# Fitting a nanobody to a hydrophobic, helical site

A surface rich in leucine, alanine and glycine poses a problem of shape. It offers few side chains for hydrogen bonds or salt bridges, so a binder must rely largely on bringing nonpolar groups into close contact without crowding them. The site considered here is such a surface, mostly helical with a few charged and polar residues, on a putative signal transducing protein from Oligoflexus sp. The sequence may be one domain of that protein.

Target sequence: MNANIKKWVLLTSFSDRLQADLAACAIRGSGIRVELKSDDAGGLYPPLTVAYGVELYVPEEQLDHAKELLQGISDA

Starting nanobody (VHH) sequence: EVQLVESGGGLVQAGGSLRLSCAASGSIGGIIAMGWYRQAPGKQRVVVASIASSGTTDYSNSVKGRFTISRDNAKNTVYLQMNSLKPEDTAVYYCWLILLGLPIYWGQGTQVTVSS

Every structure and outcome below is computed, by modelling the complex and assessing its interface, and none is measured. Residues are numbered sequentially along each chain, not by an antibody scheme.

At the start, the binder's Trp96 and Ile98, in CDR3, lie against the target's Leu22, while CDR1 and CDR2 meet the same helix around Cys25, Ala26 and Gly29. In the framework, the binder's Arg45 forms a salt bridge with the target's Asp16. Each step edits the best design so far, called the baseline, and is compared with it.

## 1. Gly101→Ala

The binder's Gly101, in CDR3, only grazes the target's Gly72. The edit gives it a methyl group.

The thing to know about Gly101→Ala is that it is predicted to weaken the interaction with the target. The model finds no dependable placement for this variant. Glycine allows backbone angles that other residues resist, and the loop may need that freedom. The baseline stands.

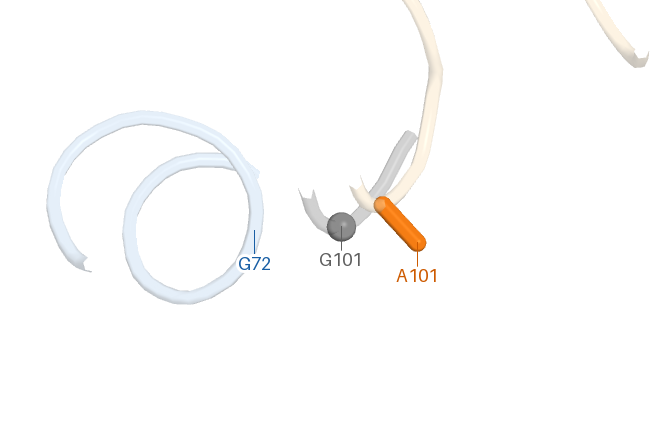
Gly101→Ala near the target's Gly72, with the old side chain in gray, the new one in orange and target residues in blue. Dashes in these pictures mark polar contacts in a single prediction; the text follows the consensus of the predictions, so the two can differ.

## 2. Ala33→Ile and Gly101→Tyr

Ala33, in CDR1, brushes the target's Cys25, and Gly101 lies lightly against its Gly72. Both become much larger.

The binder with these edits is predicted to underperform the baseline, and its position on the target becomes uncertain. Crowding at position 33 or lost flexibility at 101 could be responsible, but the pair cannot be separated here. Neither edit is kept.

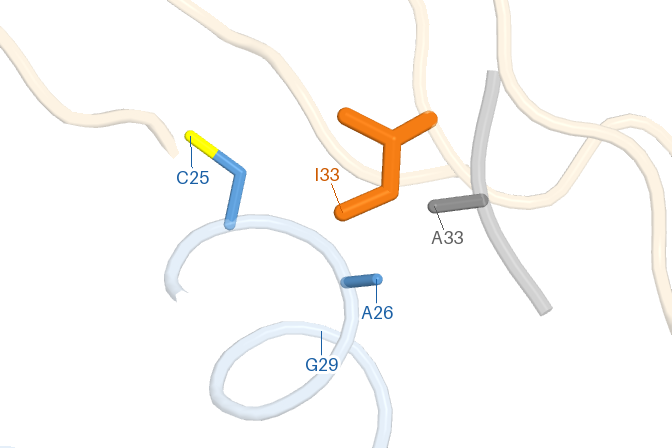
Ala33→Ile beside the target's Cys25, Ala26 and Gly29.

## 3. Ser54→Met

Ser54, in CDR2, makes marginal contact with the target's Gly29. Methionine is longer, flexible and nonpolar.

The computed outlook for binding is about neutral. Met54 finds no lasting partner on the target, which suggests that its extra length points into solvent. The baseline keeps serine.

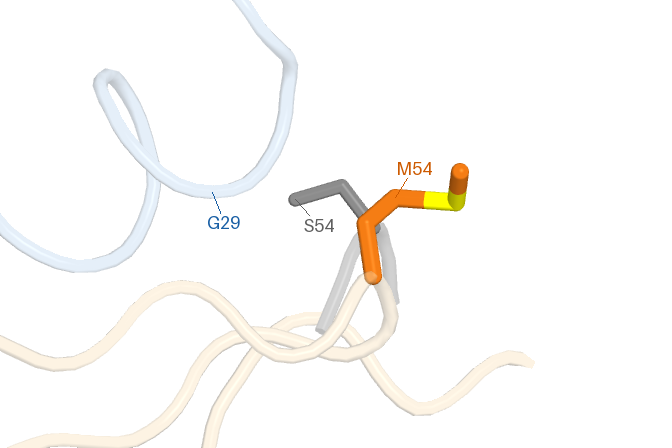
Ser54→Met near the target's Gly29.

## 4. Ile32→Leu

Ile32, in CDR1, rests on the target's Ala26. Leucine has the same atoms but branches one carbon farther from the backbone.

What Ile32→Leu does to predicted binding is strengthen it. Leu32 holds on to the target's Ala26 and also reaches its Leu69, and the nanobody shifts position. The binder's Ala33 now meets Ala26 and its Leu100 meets Leu69 and Gly72, while framework Val47 leaves the target's Asp21 and Leu22. The relocated branch probably lets one side chain span two helical segments, with the new seating supplying further contacts. This design becomes the baseline.

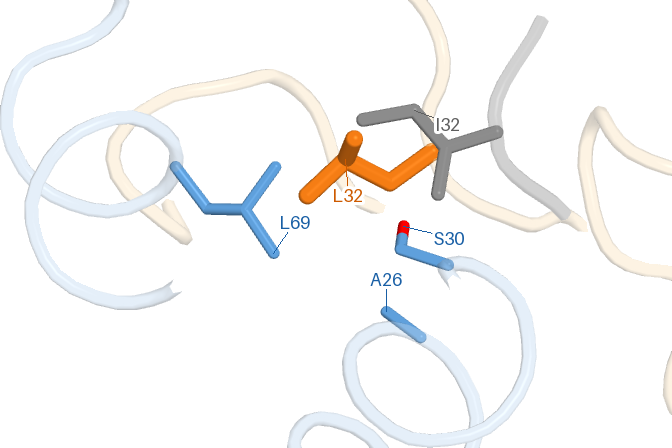
Ile32→Leu with the target's Ala26, Ser30 and Leu69.

## 5. Ser50→Arg and Ile98→Leu

Ser50, in CDR2, sits against the target's Cys25, and Ile98, in CDR3, covers its Leu22 and Ala26. The first edit adds length and charge, and the second moves a branch.

From what the model says, the pair likely diminishes binding by a large margin. No reliable complex emerges. Arginine may be hard to bury beside the helix, or leucine may fit its space poorly, and this step cannot tell which. Both are dropped.

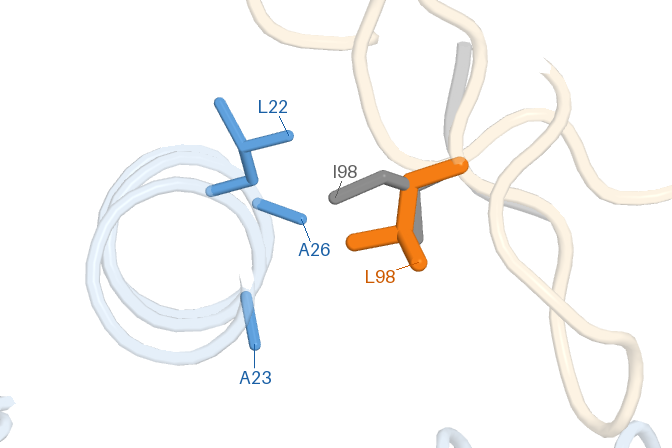
Ile98→Leu, with the variant laid onto the earlier design's pose, beside the target's Leu22, Ala23 and Ala26.

## 6. Trp96→Ile

Trp96, at the base of CDR3, lies across the target's Leu22 and Cys25. Isoleucine is also hydrophobic, but smaller and not aromatic.

This edit is predicted to weaken the interaction greatly, and the model can no longer place the binder with confidence. The broad indole ring probably covers both target residues in a way that a short, branched chain cannot. Trp96 stays.

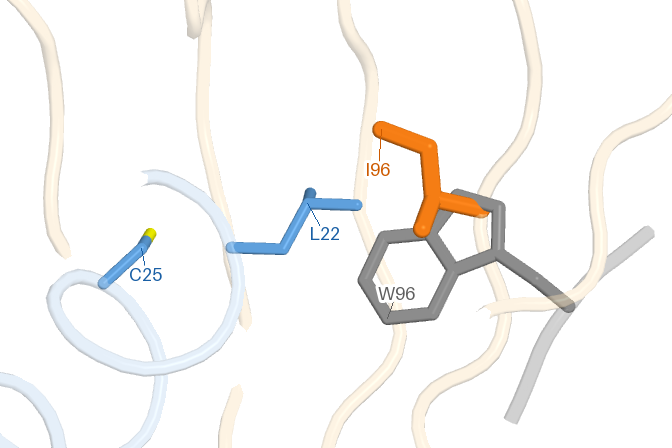
Trp96→Ile next to the target's Leu22 and Cys25.

## 7. Ala33→Leu

In the current baseline, the methyl group of the binder's Ala33 touches the target's Ala26. Leucine adds three carbons.

The binder with Ala33→Leu is expected to fall far short of the baseline. It has no well-defined position on the target. Two alanines in contact imply a narrow gap, and a larger side chain probably forces the surfaces apart. That would also fit isoleucine in step 2, though it came with another edit. Alanine is retained.

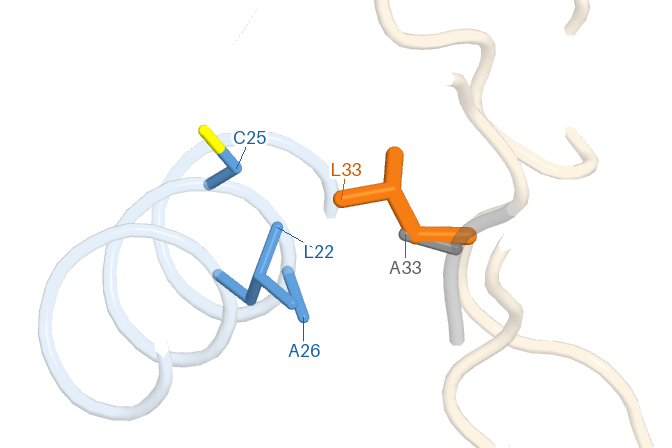
Ala33→Leu facing the target's Leu22, Cys25 and Ala26.

## 8. Ala52→Pro

Ala52, in CDR2, nestles against the target's Gly29. Proline is also compact, but its ring closes onto the backbone.

The predicted outlook for binding is negative, with no trustworthy arrangement of the complex. Proline removes a backbone NH and restricts rotation, which may distort CDR2 where it comes close to the helix. The baseline is unchanged.

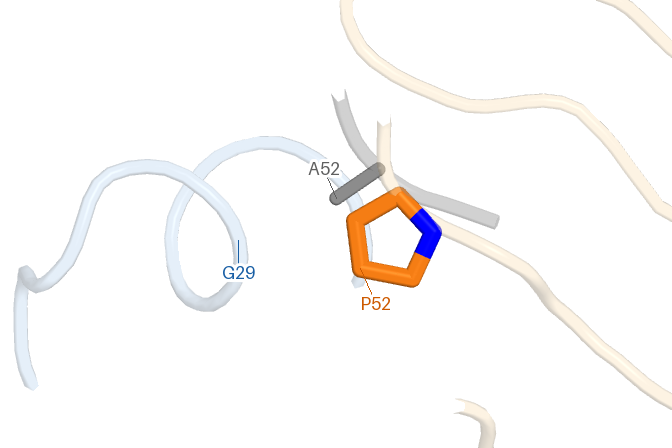
Ala52→Pro opposite the target's Gly29.

## 9. Leu100→Ile

Leu100, in CDR3, contacts the target's Leu69, Gly72 and Ser74. The edit moves its branch toward the backbone.

What this does to predicted binding is leave it roughly as is. Ile100 keeps only the contact with Gly72, and a backbone hydrogen bond between the binder's Gly101 and the target's Leu69 disappears. The contacts do not explain why these losses cost so little. Leucine remains in the baseline.

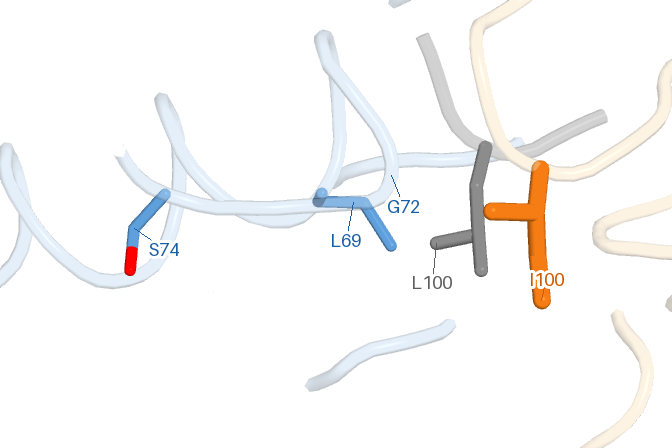
Leu100→Ile near the target's Leu69, Gly72 and Ser74.

## 10. Ile98→Trp

The binder's Ile98 lies on the target's Leu22 and Ala26. Tryptophan brings a much larger nonpolar surface.

From what the model says, Ile98→Trp likely diminishes binding. The docking becomes uncertain, probably because the rigid rings need more room than this spot offers. Hydrophobic area helps only when it fits, and the edit is set aside.

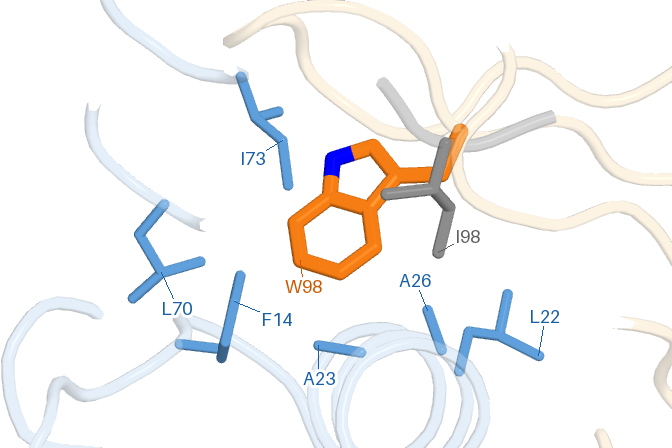
Ile98→Trp among the target's Phe14, Leu22, Ala23, Ala26, Leu70 and Ile73.

## 11. Leu102→Asn

Leu102, in CDR3, leans on the target's Leu70. Asparagine has a similar outline but ends in a polar amide.

The edit is predicted to weaken the interaction, and the model does not settle on a convincing complex. An amide gives up hydrogen bonds to water when buried, and a leucine neighbor offers none in return, which may explain the loss. Leu102 is kept.

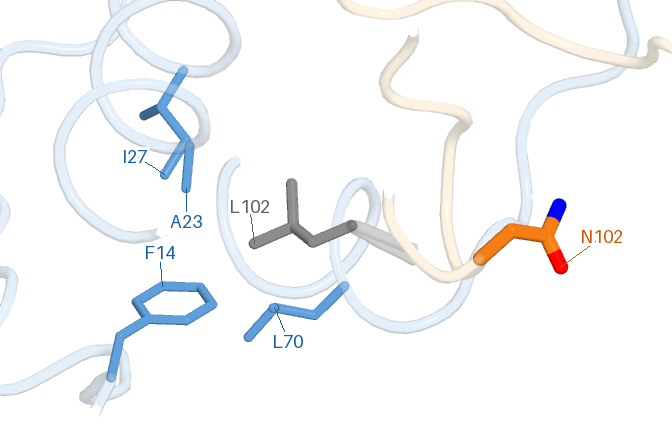
Leu102→Asn, with the variant laid onto the earlier design's pose, near the target's Phe14, Ala23, Ile27 and Leu70.

## 12. Ile98→Val

Ile98 still contacts the target's Leu22 and Ala26. Valine has the same branch next to the backbone and is one carbon shorter.

The binder with Ile98→Val is predicted to outbind the baseline by a wide margin. Val98 preserves both contacts, and the binder's Leu102 now reaches the target's Ile27. Isoleucine may have been slightly too large, so that trimming it lets CDR3 settle closer. A tight space would also fit the results with tryptophan and, less directly, with the paired leucine edit. This design is the new baseline.

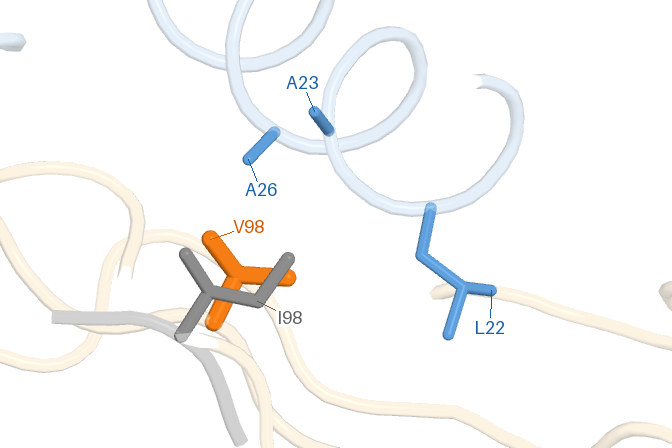
Ile98→Val against the target's Leu22, Ala23 and Ala26.

## 13. Ser54→Asp

The binder's Ser54 skims the target's Gly29. Aspartate puts a negative charge on a short side chain.

The computed outlook for binding is strongly negative. Asp54 touches Gly29 just as lightly, while the binder's framework Trp106 loses contact with the target's Leu22. Since neutral methionine was tolerated, charge may be the problem, perhaps through repulsion from backbone carbonyls at the end of the helix. The local contacts alone do not account for so large a drop. Serine stays.

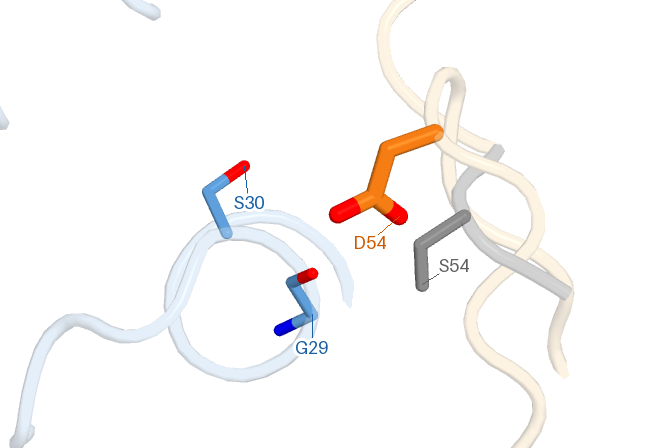
Ser54→Asp near the target's Gly29 and Ser30.

## 14. Thr56→Leu

Thr56, in CDR2, has no consistent contact with the target. Leucine is longer and lacks the hydroxyl group.

The edit leaves predicted binding essentially where it is. Leu56 just reaches the target's Arg28 and Gly29, probably burying too little surface to matter. It is not carried forward.

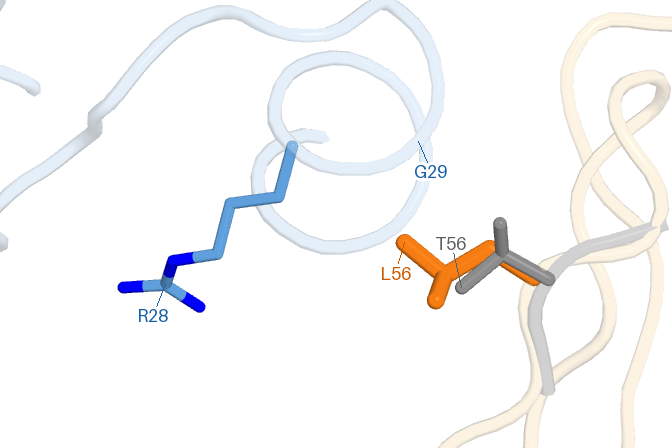
Thr56→Leu near the target's Arg28 and Gly29.

## 15. Ser54→Gly and Gly101→Asn

Ser54 makes its light contact with the target's Gly29, and Gly101 forms a backbone hydrogen bond with the target's Leu69. One position loses a side chain and the other gains one.

From what the model says, the pair likely diminishes binding. Gly54 has no persistent contact. Asn101 trades the bond to Leu69 for contacts with the target's Leu70 and Gln71, including a hydrogen bond to the Gln71 backbone. The binder's Leu102 gains the target's Ala23, but its Trp106 loses Leu22. The result fits a preference for glycine at 101, though either edit could be responsible. Neither is adopted.

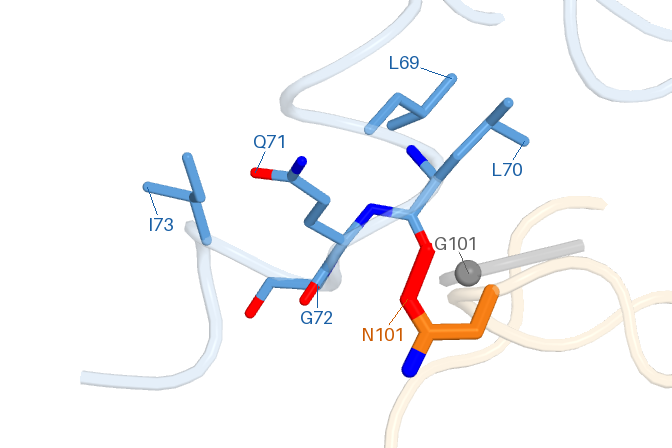
Gly101→Asn beside the target's Leu69, Leu70, Gln71, Gly72 and Ile73.

## 16. Thr57→Ile

Thr57, in CDR2, makes no regular contact with the target. Isoleucine keeps its branching but is nonpolar.

Thr57→Ile is predicted to leave the interaction about the same. Ile57 also stays clear of the target. The binder's Ser54 gains a hydrogen bond to the backbone of the target's Gly29, with no evident benefit, perhaps because water competes well at this edge. The baseline keeps threonine.

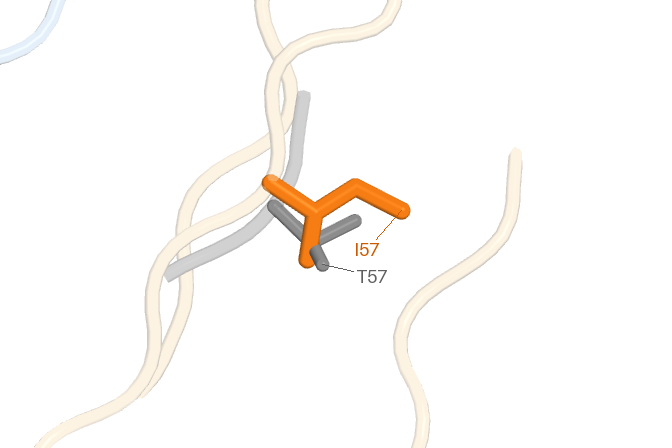
Thr57→Ile, with no target residue close enough to be drawn.

## 17. Leu102→Pro

The binder's Leu102 now contacts both Ile27 and Leu70 on the target. Proline is nonpolar, but shorter and more constrained.

The binder with Leu102→Pro is expected to underperform the baseline badly, and its placement is unreliable. Like asparagine, proline probably cannot replace leucine's nonpolar reach, and it may also bend the loop out of shape. Leucine stays.

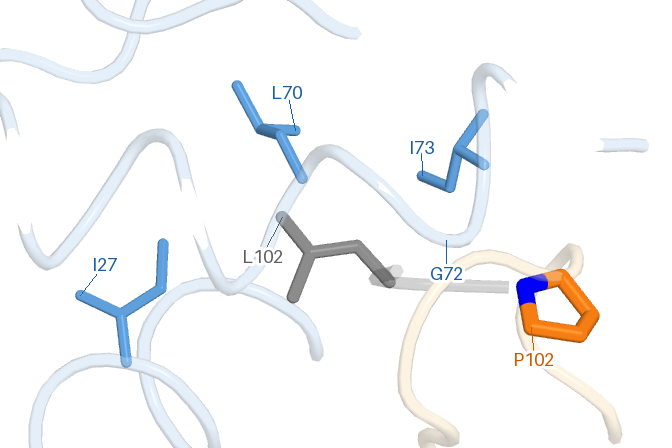
Leu102→Pro, with the variant laid onto the earlier design's pose, near the target's Ile27, Leu70, Gly72 and Ile73.

## 18. Leu99→Lys and Pro103→Ile

Neither Leu99 nor Pro103, both in CDR3, holds a stable contact with the target in this baseline. One edit adds a positive charge, and the other frees the backbone from a proline ring.

The predicted outlook for binding is positive. Neither new residue engages the target consistently, so direct contacts do not explain the gain. Lysine may suit an exposed position, or isoleucine may let the loop relax, but neither can be credited alone. Both edits are carried forward.

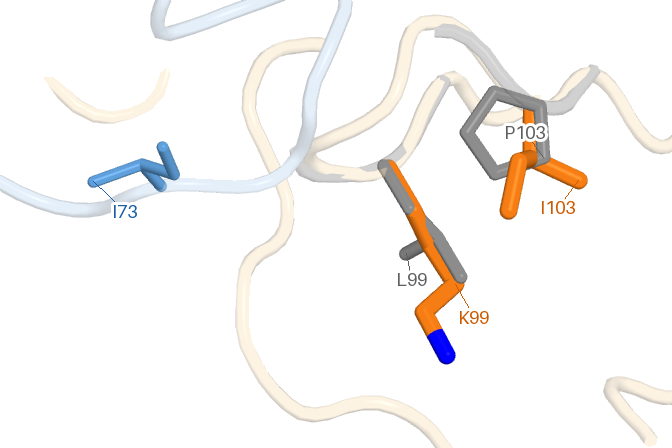
Leu99→Lys and Pro103→Ile, shown with the target's Ile73.

## What this target wants from a binder

The best design comes from step 18 and carries Ile32→Leu, Ile98→Val, Leu99→Lys and Pro103→Ile. Its interface is modelled with confidence, and it is predicted to bind far better than the starting nanobody.

Final sequence: EVQLVESGGGLVQAGGSLRLSCAASGSIGGILAMGWYRQAPGKQRVVVASIASSGTTDYSNSVKGRFTISRDNAKNTVYLQMNSLKPEDTAVYYCWLVKLGLIIYWGQGTQVTVSS

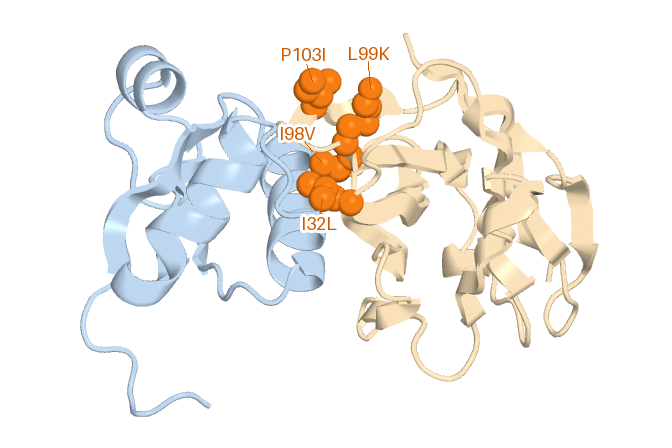
The whole final complex, with the target in pale blue, the binder in pale orange and side chains that differ from the start as orange spheres.

The predictions favor nonpolar side chains of closely matched size. Around the target's Leu22, Cys25 and Ala26, they favor a broad aromatic ring at binder position 96 and a compact valine at 98. Leucine at 32 links the target's Ala26 and Leu69, and leucine at 102 links its Ile27 and Leu70. Alanines suit the close approaches at 33 and 52, and glycine appears to suit 101, where the backbone bonds to the target's Leu69.

The binder's Tyr37, Arg45, Ile104 and Trp106 complete the modelled interface along the target's Asp16, Leu18, Gln19 and Leu22, although no edit tests them. Ser50 lies against the target's Cys25 and is changed only as part of a pair.

The predictions disfavor added bulk at binder positions 33 and 98, isoleucine in place of the ring at 96, proline at 52 or 102, a polar amide at 102 and aspartate at 54. Larger nonpolar side chains at 54, 56 and 57, on the rim or beyond it, bring no predicted gain, and position 100 accepts either leucine or isoleucine.